Student: The target is a helix-turn-helix domain-containing protein: MDIRSRSESSRPDLVSLTEAADQFGVSVKTLRRRIADGTIHGYRVGRLIRVDLDELHDRLLVEIPSVR

The starting binder is a nanobody: QVQLQESGGGLVQAGGSLRLSCAASGSTSSISASGWYRQAPGKEREFVAAISYGGSTKYADSVKGRFTISRDNAKNTVYLQMNSLKPEDTAVYYCAVASLETLPPPYWGQGTQVTVSS

Here is the predicted structure of the unmutated complex.
């Protein structure tokens, strides 16, 4: 079992917080809040924090739990 | 509060096309993403397509190349263009919207029936 494979393959599409905020219609402050509370992951690239747009789509709409 | 109204469903022959619309009203300023889901009788609701406020898209594998999601931010409306329809696309289609401000669950519409006959 290769534990590394699930984290290695998803990194290349990182964008700035400003770009992600524009894409999702929120402020950078809101994105920092969602990183801090664990809703999304922030990725450090140099001295900047970036996010994965595909992950944001998944966390918002794609990963809907079973109806109860 | 957000209210969603789906339209554009109906009966269509296999190979045909339909365009679904989902108009959002109410407190729409915080909508970060919109999507379409479907539920066939006896099955769980499944993801079909999503679009972010800025236009980034994602599709279920079963509809890639046949369905296109789009949105008009000025009208708070999202569309699903469904081409090359198959009988297995038969379902009630639901619109949903989500916010990075009020995460989850998303707000749901009441659904529109799409029936694809052979």
């Amino acid at each position: 079992m290769d534990i590394r494979s699930r984290s290695e393959s998803s990194r290349p599409d990182l964008v700035s917080l400003t770009e992600a905020a524009d894409q999702f219609g929120v402020s950078v402050k809101t994105l920092r809040r969602r990183i801090a509370d664990g809703t999304i992951h922030g990725y450090r690239v140099g001295r900047l924090i970036r996010v994965d747009l595909d992950e944001l789509h998944d966390r918002l709409l794609v990963e809907i739990p079973s109806v109860r | 509060q957000v209210q969603l109204q789906e339209s554009g469903g109906g009966l269509v022959q296999a190979g045909g096309s339909l365009r679904l619309s989902c108009a959002a009203s109410g407190s729409t300023s915080s909508i970060s993403a919109s999507g379409w889901y479907r539920q066939a009788p006896g099955k769980e609701r499944e993801f079909v397509a999503a679009i972010s406020y800025g236009g980034s898209t994602k599709y279920a594998d079963s509809v890639k190349g046949r369905f296109t999601i789009s949105r008009d931010n000025a009208k708070n409306t999202v569309y699903l263009q469904m081409n090359s329809l198959k009988p297995e696309d038969t379902a009630v289609y639901y619109c949903a919207v989500a916010s990075l401000e009020t995460l989850p669950p998303p707000y749901w519409g009441q659904g529109t029936q799409v029936t694809v006959s052979s």

Where do they meet?

Tutor: Every structure and binding effect here is computed rather than measured. Numbering runs sequentially along each chain, not by an antibody scheme. The site is mostly helical, with a hydrophobic patch of target Phe24, Leu60, Leu61 and Val62 bordered by Gln23, Arg34, His57 and Asp58. The binder's CDR1 and CDR2 loops meet Phe24, CDR3 reaches toward Arg34, and framework residues cover Leu61 and Val62.

Student: What does Y53R+L100Q do to the binder? Tyr53 rests against target Phe24 and Gly25, and Leu100 against target Phe24, Val26, Leu56 and Leu60.

Tutor: Predicted affinity decreases. The mutant cannot be placed reliably, so its contacts are unknown, but polar replacements probably cover this hydrophobic surface poorly.

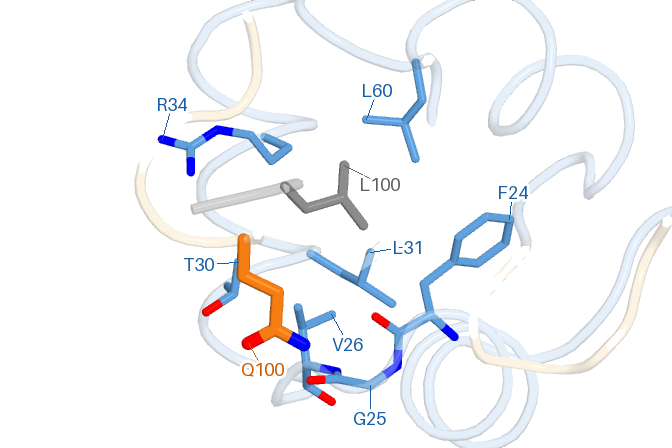
L100Q is overlaid on the earlier pose near target Phe24, Val26 and Leu60, with the old side chain gray, the new one orange and the target blue. Dashes in these pictures mark polar contacts in a single prediction; some don't hold up in repeat predictions, and the text doesn't count them.

Student: And G54F+S56G+L103M? Gly54 and Ser56 hydrogen-bond to target Gln23, Ser56 also to His57, and Leu103 lies against target Arg34 and Thr39.

Tutor: The calculation disfavors it. Again no dependable pose emerges, so contacts cannot tell us which edit is responsible.

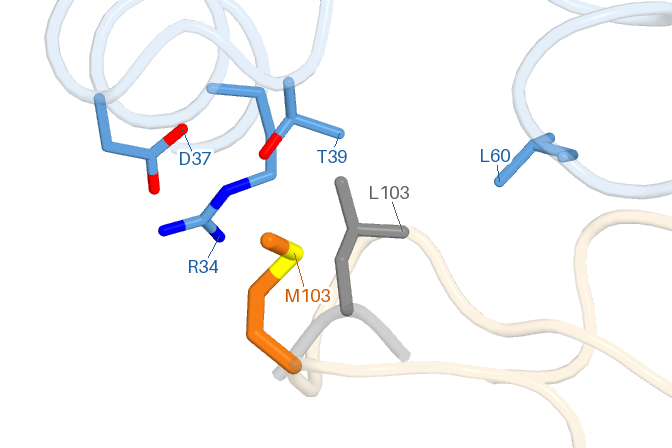
L103M is shown beside target Arg34, Asp37 and Thr39.

Student: What about G55Y+K58W? Gly55 grazes target Gln23, while Lys58 touches target His57 and forms a salt bridge with Asp58.

Tutor: Predicted affinity is essentially unchanged, so the start remains the running best. Binder Tyr55 still only grazes, while Trp58 lies against target His57 and hydrogen-bonds to Asp54, perhaps offsetting the lost salt bridge.

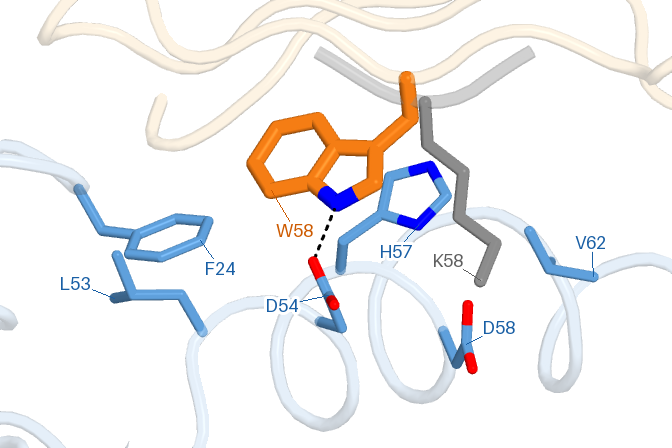
K58W is shown with target Asp54, His57 and Asp58.

Student: How does S52T+G54A fare? Both old residues hydrogen-bond to target Gln23, and Ser52 touches target Phe24.

Tutor: It is favored by the calculation and becomes the running best. Both new residues keep a hydrogen bond to Gln23 and now pack against it, and Thr52 also reaches target His57. Each edit adds a methyl group, plausibly filling spare room, though their contributions cannot be separated.

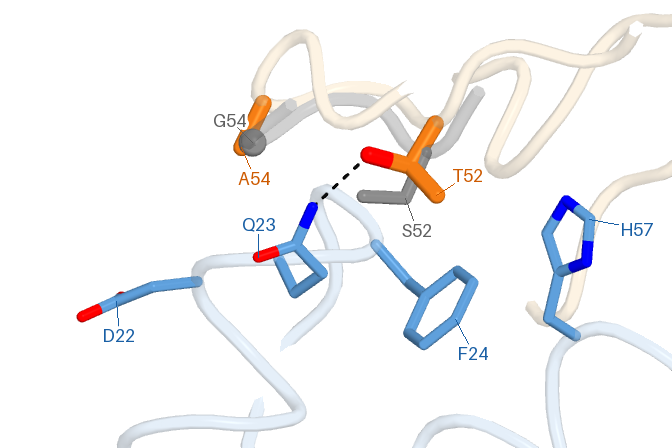
S52T+G54A is shown with target Gln23, Phe24 and His57.

Student: On that background, what about A33L+A98V? Ala33 touches target Leu61, and Ala98 target Leu60.

Tutor: Predicted affinity increases, and both edits are carried forward. Binder Leu33 and Val98 each contact both leucines, and Leu33 reaches target His57 too. Fuller hydrophobic packing probably outweighs the hydrogen bond that binder Tyr37 loses to the backbone of target Leu61.

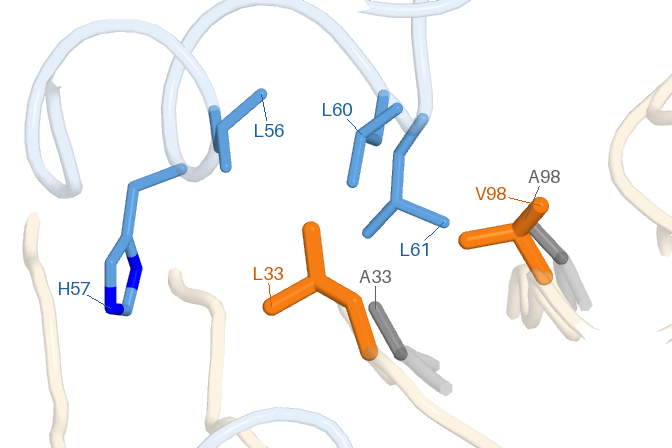
A33L+A98V is shown with target His57, Leu60 and Leu61.

Student: And S34R+T102F? Ser34 just brushes target Leu61, and Thr102 has no lasting contact.

Tutor: This mutant is disfavored. Neither new side chain engages the target steadily. Binder Ser30 loses its hydrogen bond to target Gly25, but the contacts offer no clear explanation.

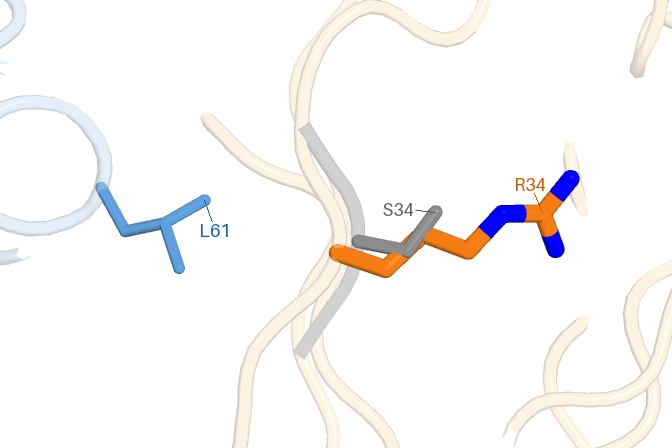
S34R is shown near target Leu61.

Student: What happens with S32N+A54L? Ser32 sits against target Phe24 and Ala54 against target Gln23, each hydrogen-bonding to its partner's backbone.

Tutor: Predicted affinity decreases sharply. Both replacements keep those contacts, so the cause is not evident. The larger side chains may fit these close quarters less comfortably.

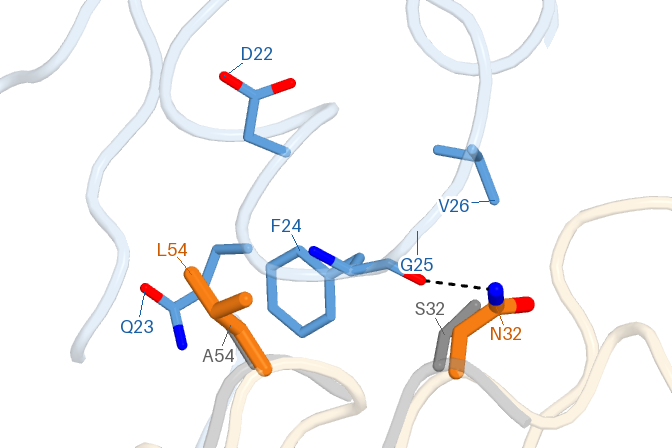
S32N+A54L is shown with target Gln23 and Phe24.

Student: Consider S30V+L33V+Y53L. Ser30 bonds to the backbone of target Gly25, Leu33 touches target His57, Leu60 and Leu61, and Tyr53 covers target Phe24 and Gly25.

Tutor: The calculation strongly disfavors it, and the binder shifts position. Val30 loses contact, Val33 touches target Phe24 and Leu61 instead, and Leu53 lets go of target Gly25. Shorter reach at position 33 may contribute, but no edit is isolated.

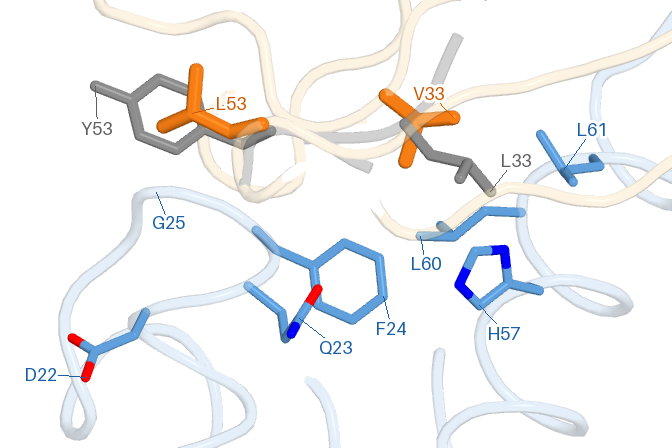
L33V+Y53L is shown with target Phe24, Gly25, His57 and Leu61.

Student: What of L33E+A54G+P104L? Leu33 spans target His57 and the two leucines, Ala54 touches target Gln23, and Pro104 has no stable partner.

Tutor: Predicted affinity decreases. Glu33 hydrogen-bonds to target His57 but gives up Leu60, Gly54 keeps only its backbone bond, and Leu104 stays unengaged. A charge beside the hydrophobic patch and the missing methyl could both be costly.

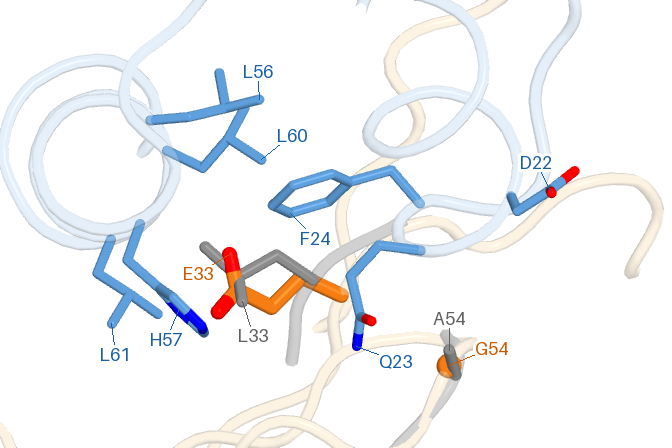
L33E+A54G is shown with target Gln23, His57, Leu60 and Leu61.

Student: And S32A+S56E? Ser32 has its bond to target Phe24, while Ser56 now only skims target Gln23 and His57.

Tutor: There is a large decrease in predicted affinity. Ala32 still touches Phe24 but has no hydroxyl to bond with, and Glu56 remains peripheral. The missing bond is a likely cause, though the new charge may matter too.

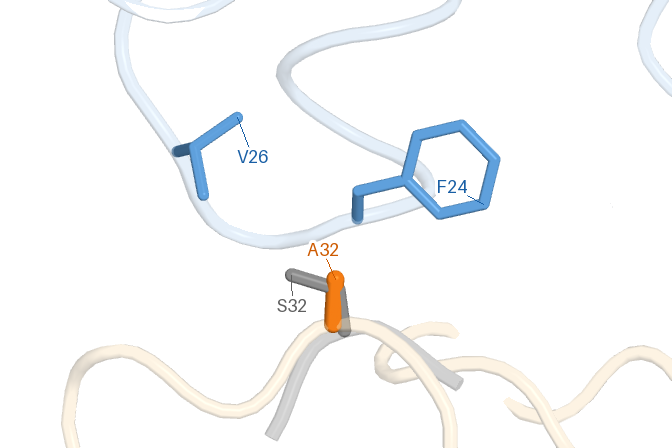
S32A is shown beside target Phe24 and Val26.

Student: How about S32I+G35F? Ser32 bonds to target Phe24, and Gly35 scarcely reaches target Leu61.

Tutor: It is strongly disfavored, with no trustworthy pose. Isoleucine cannot replace the hydroxyl's bond, and either bulky residue might crowd its surroundings.

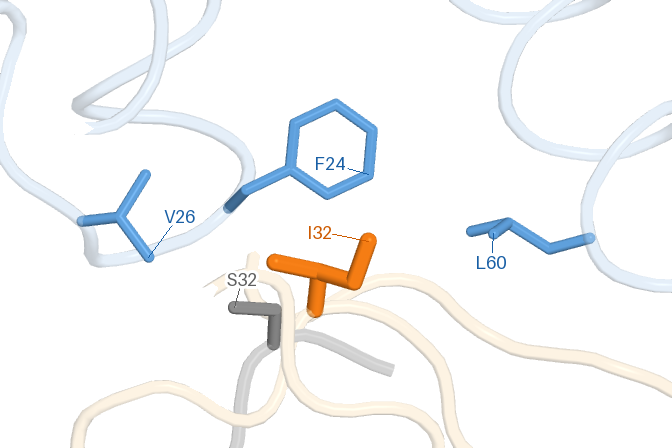
S32I is shown with target Phe24, Val26 and Leu60.

Student: What does S30T+S32A do? These serines bond to the backbones of target Gly25 and Phe24, respectively.

Tutor: Predicted affinity decreases. Thr30 and Ala32 touch the same partners without the hydrogen bonds, suggesting that simple contact is a poor substitute along this stretch of backbone.

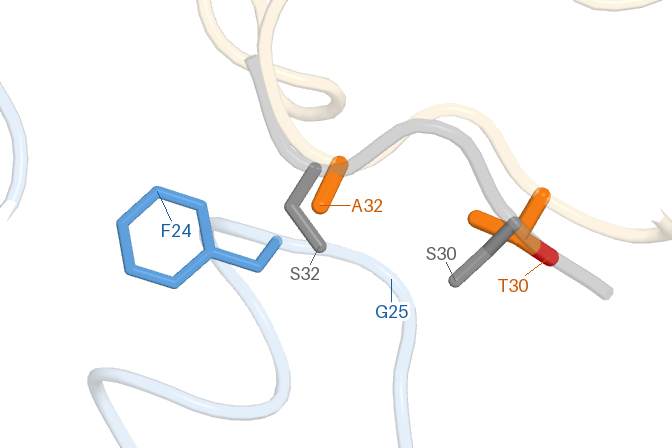
S30T+S32A is shown with target Phe24 and Gly25, the old binder overlaid on the new pose.

Student: And G35N+Y53K? Gly35 lies at the edge of target Leu61, and Tyr53 covers target Phe24 and Gly25.

Tutor: The calculation disfavors it. Asn35 bonds to the backbone of target His57 and touches Leu61, while Lys53 keeps target Phe24 but loses Gly25. Placing polar groups against hydrophobic residues may cost more than the new bond returns.

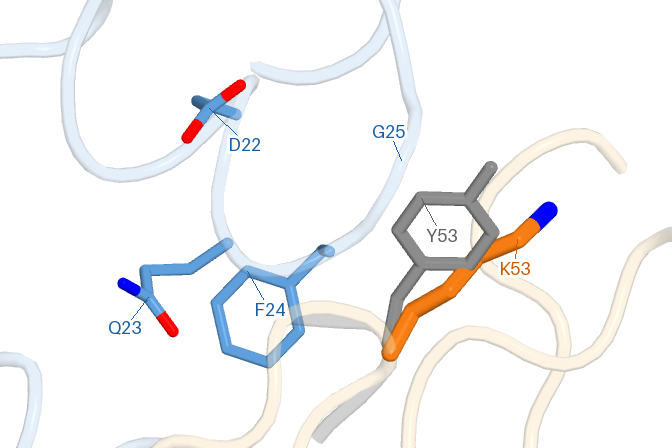
Y53K is shown with target Gln23, Phe24 and Gly25.

Student: What about L33T+A54Q? Leu33 meets target His57, Leu60 and Leu61, and Ala54 meets target Gln23.

Tutor: Predicted affinity decreases steeply, and the pose moves. Thr33 trades target His57 for Phe24. Gln54 holds on to target Gln23, but binder Thr52 stops packing there. A shorter residue at 33 and a longer one at 54 may seat the binder less well.

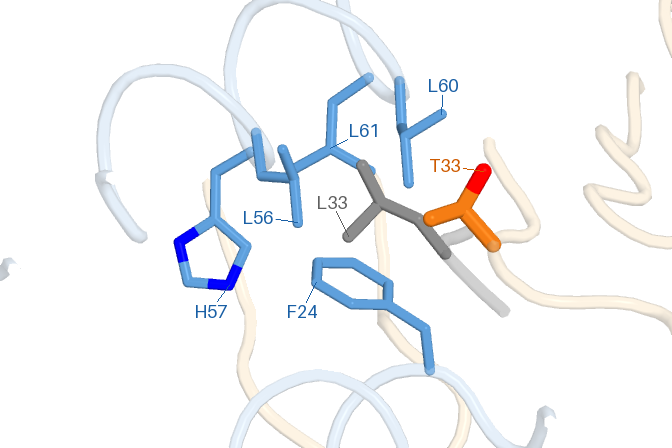
L33T is shown among target Phe24, His57, Leu60 and Leu61.

Student: How does Y53L+T102P+P105R fare? Tyr53 covers target Phe24 and Gly25 and shares a backbone bond with Gln23. Thr102 and Pro105 have no regular contact.

Tutor: It is favored and becomes the running best. Leu53 keeps the backbone bond and Phe24, Pro102 brushes target Arg34, and Arg105 stays free. Binder Tyr37 and Phe47 gain contacts with target Asp58. Proline might stiffen CDR3, but no single edit earns the credit, and Y53L also appears in a strongly disfavored mutant.

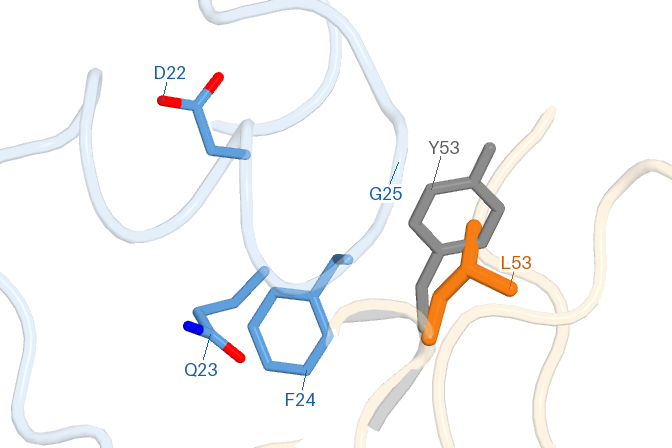
Y53L is shown beside target Gln23, Phe24 and Gly25.

Student: From there, what about S32D+R105L? Ser32 still bonds to target Phe24, and Arg105 has no steady partner.

Tutor: The calculation strongly disfavors it and finds no reliable pose. If serine donates its hydrogen bond to the backbone carbonyl, a charged aspartate could not do the same.

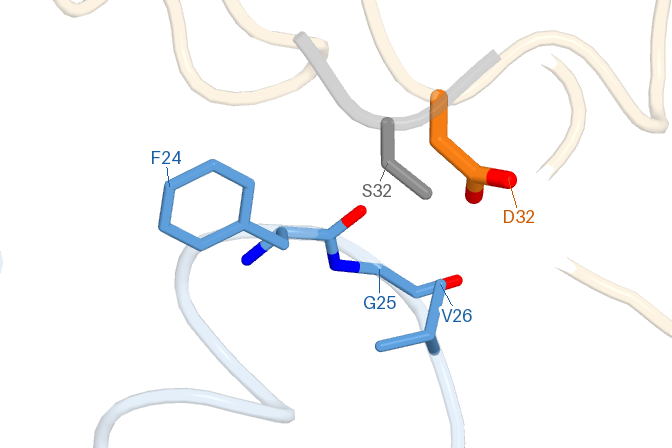
S32D is shown with target Phe24, Gly25 and Val26.

Student: And S32T+L33V? Ser32 has that same bond, and Leu33 now touches target Phe24, His57, Leu60 and Leu61.

Tutor: Predicted affinity decreases greatly, and the binder settles differently. Thr32 touches target Phe24 and Val26 but loses the bond despite its hydroxyl, and Val33 loses target His57. Branching close to the backbone may suit these positions poorly.

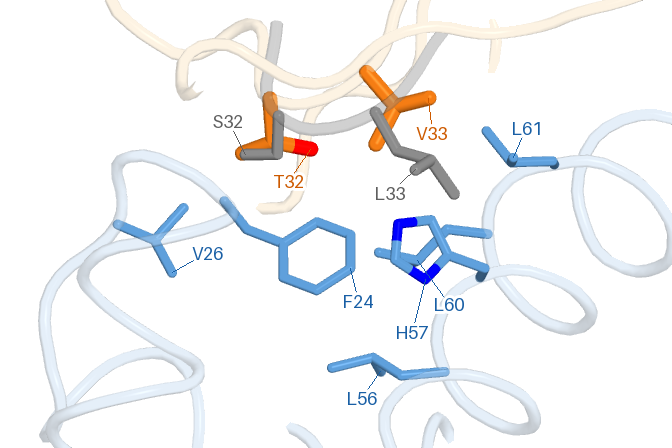
S32T+L33V is shown with target Phe24, Val26, His57 and Leu61.

Student: Which design is best overall?

Tutor: The one carrying A33L+S52T+Y53L+G54A+A98V+T102P+P105R: QVQLQESGGGLVQAGGSLRLSCAASGSTSSISLSGWYRQAPGKEREFVAAITLAGSTKYADSVKGRFTISRDNAKNTVYLQMNSLKPEDTAVYYCAVVSLEPLPRPYWGQGTQVTVSS

The calculation favors it far above the start, with moderate confidence in its interface.

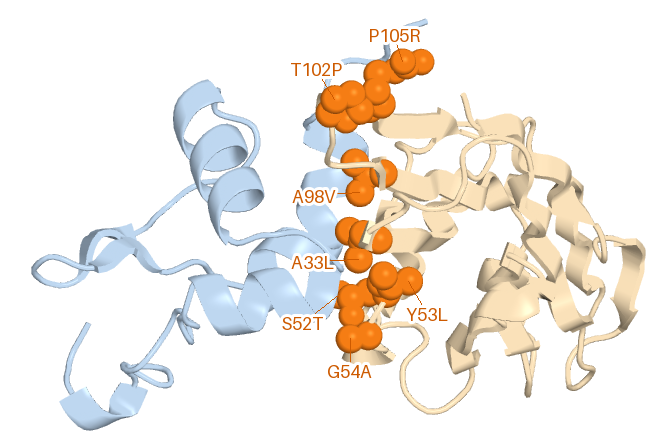
The final complex is shown with the target pale blue, the binder pale orange and the side chains that differ from the start as orange spheres.

Student: So what does this target want from a binder?

Tutor: The predictions favor hydrophobic cover over target Phe24, Leu60 and Leu61, supplied by binder Leu33, Leu53, Val98 and Leu100. Beside that patch they favor small residues that pack and hydrogen-bond: Ser32 against target Phe24, and Thr52 and Ala54 against target Gln23. Binder Lys58 pairs with target Asp54 and Asp58, although a mutant with tryptophan there is tolerated.

The edits come in groups, so lessons about single positions are inferences. Still, the predictions disfavor every mutant that replaces Ser32, swaps Leu33 for something shorter or charged, puts a bulky residue at 54, enlarges Gly35 or makes position 100 polar.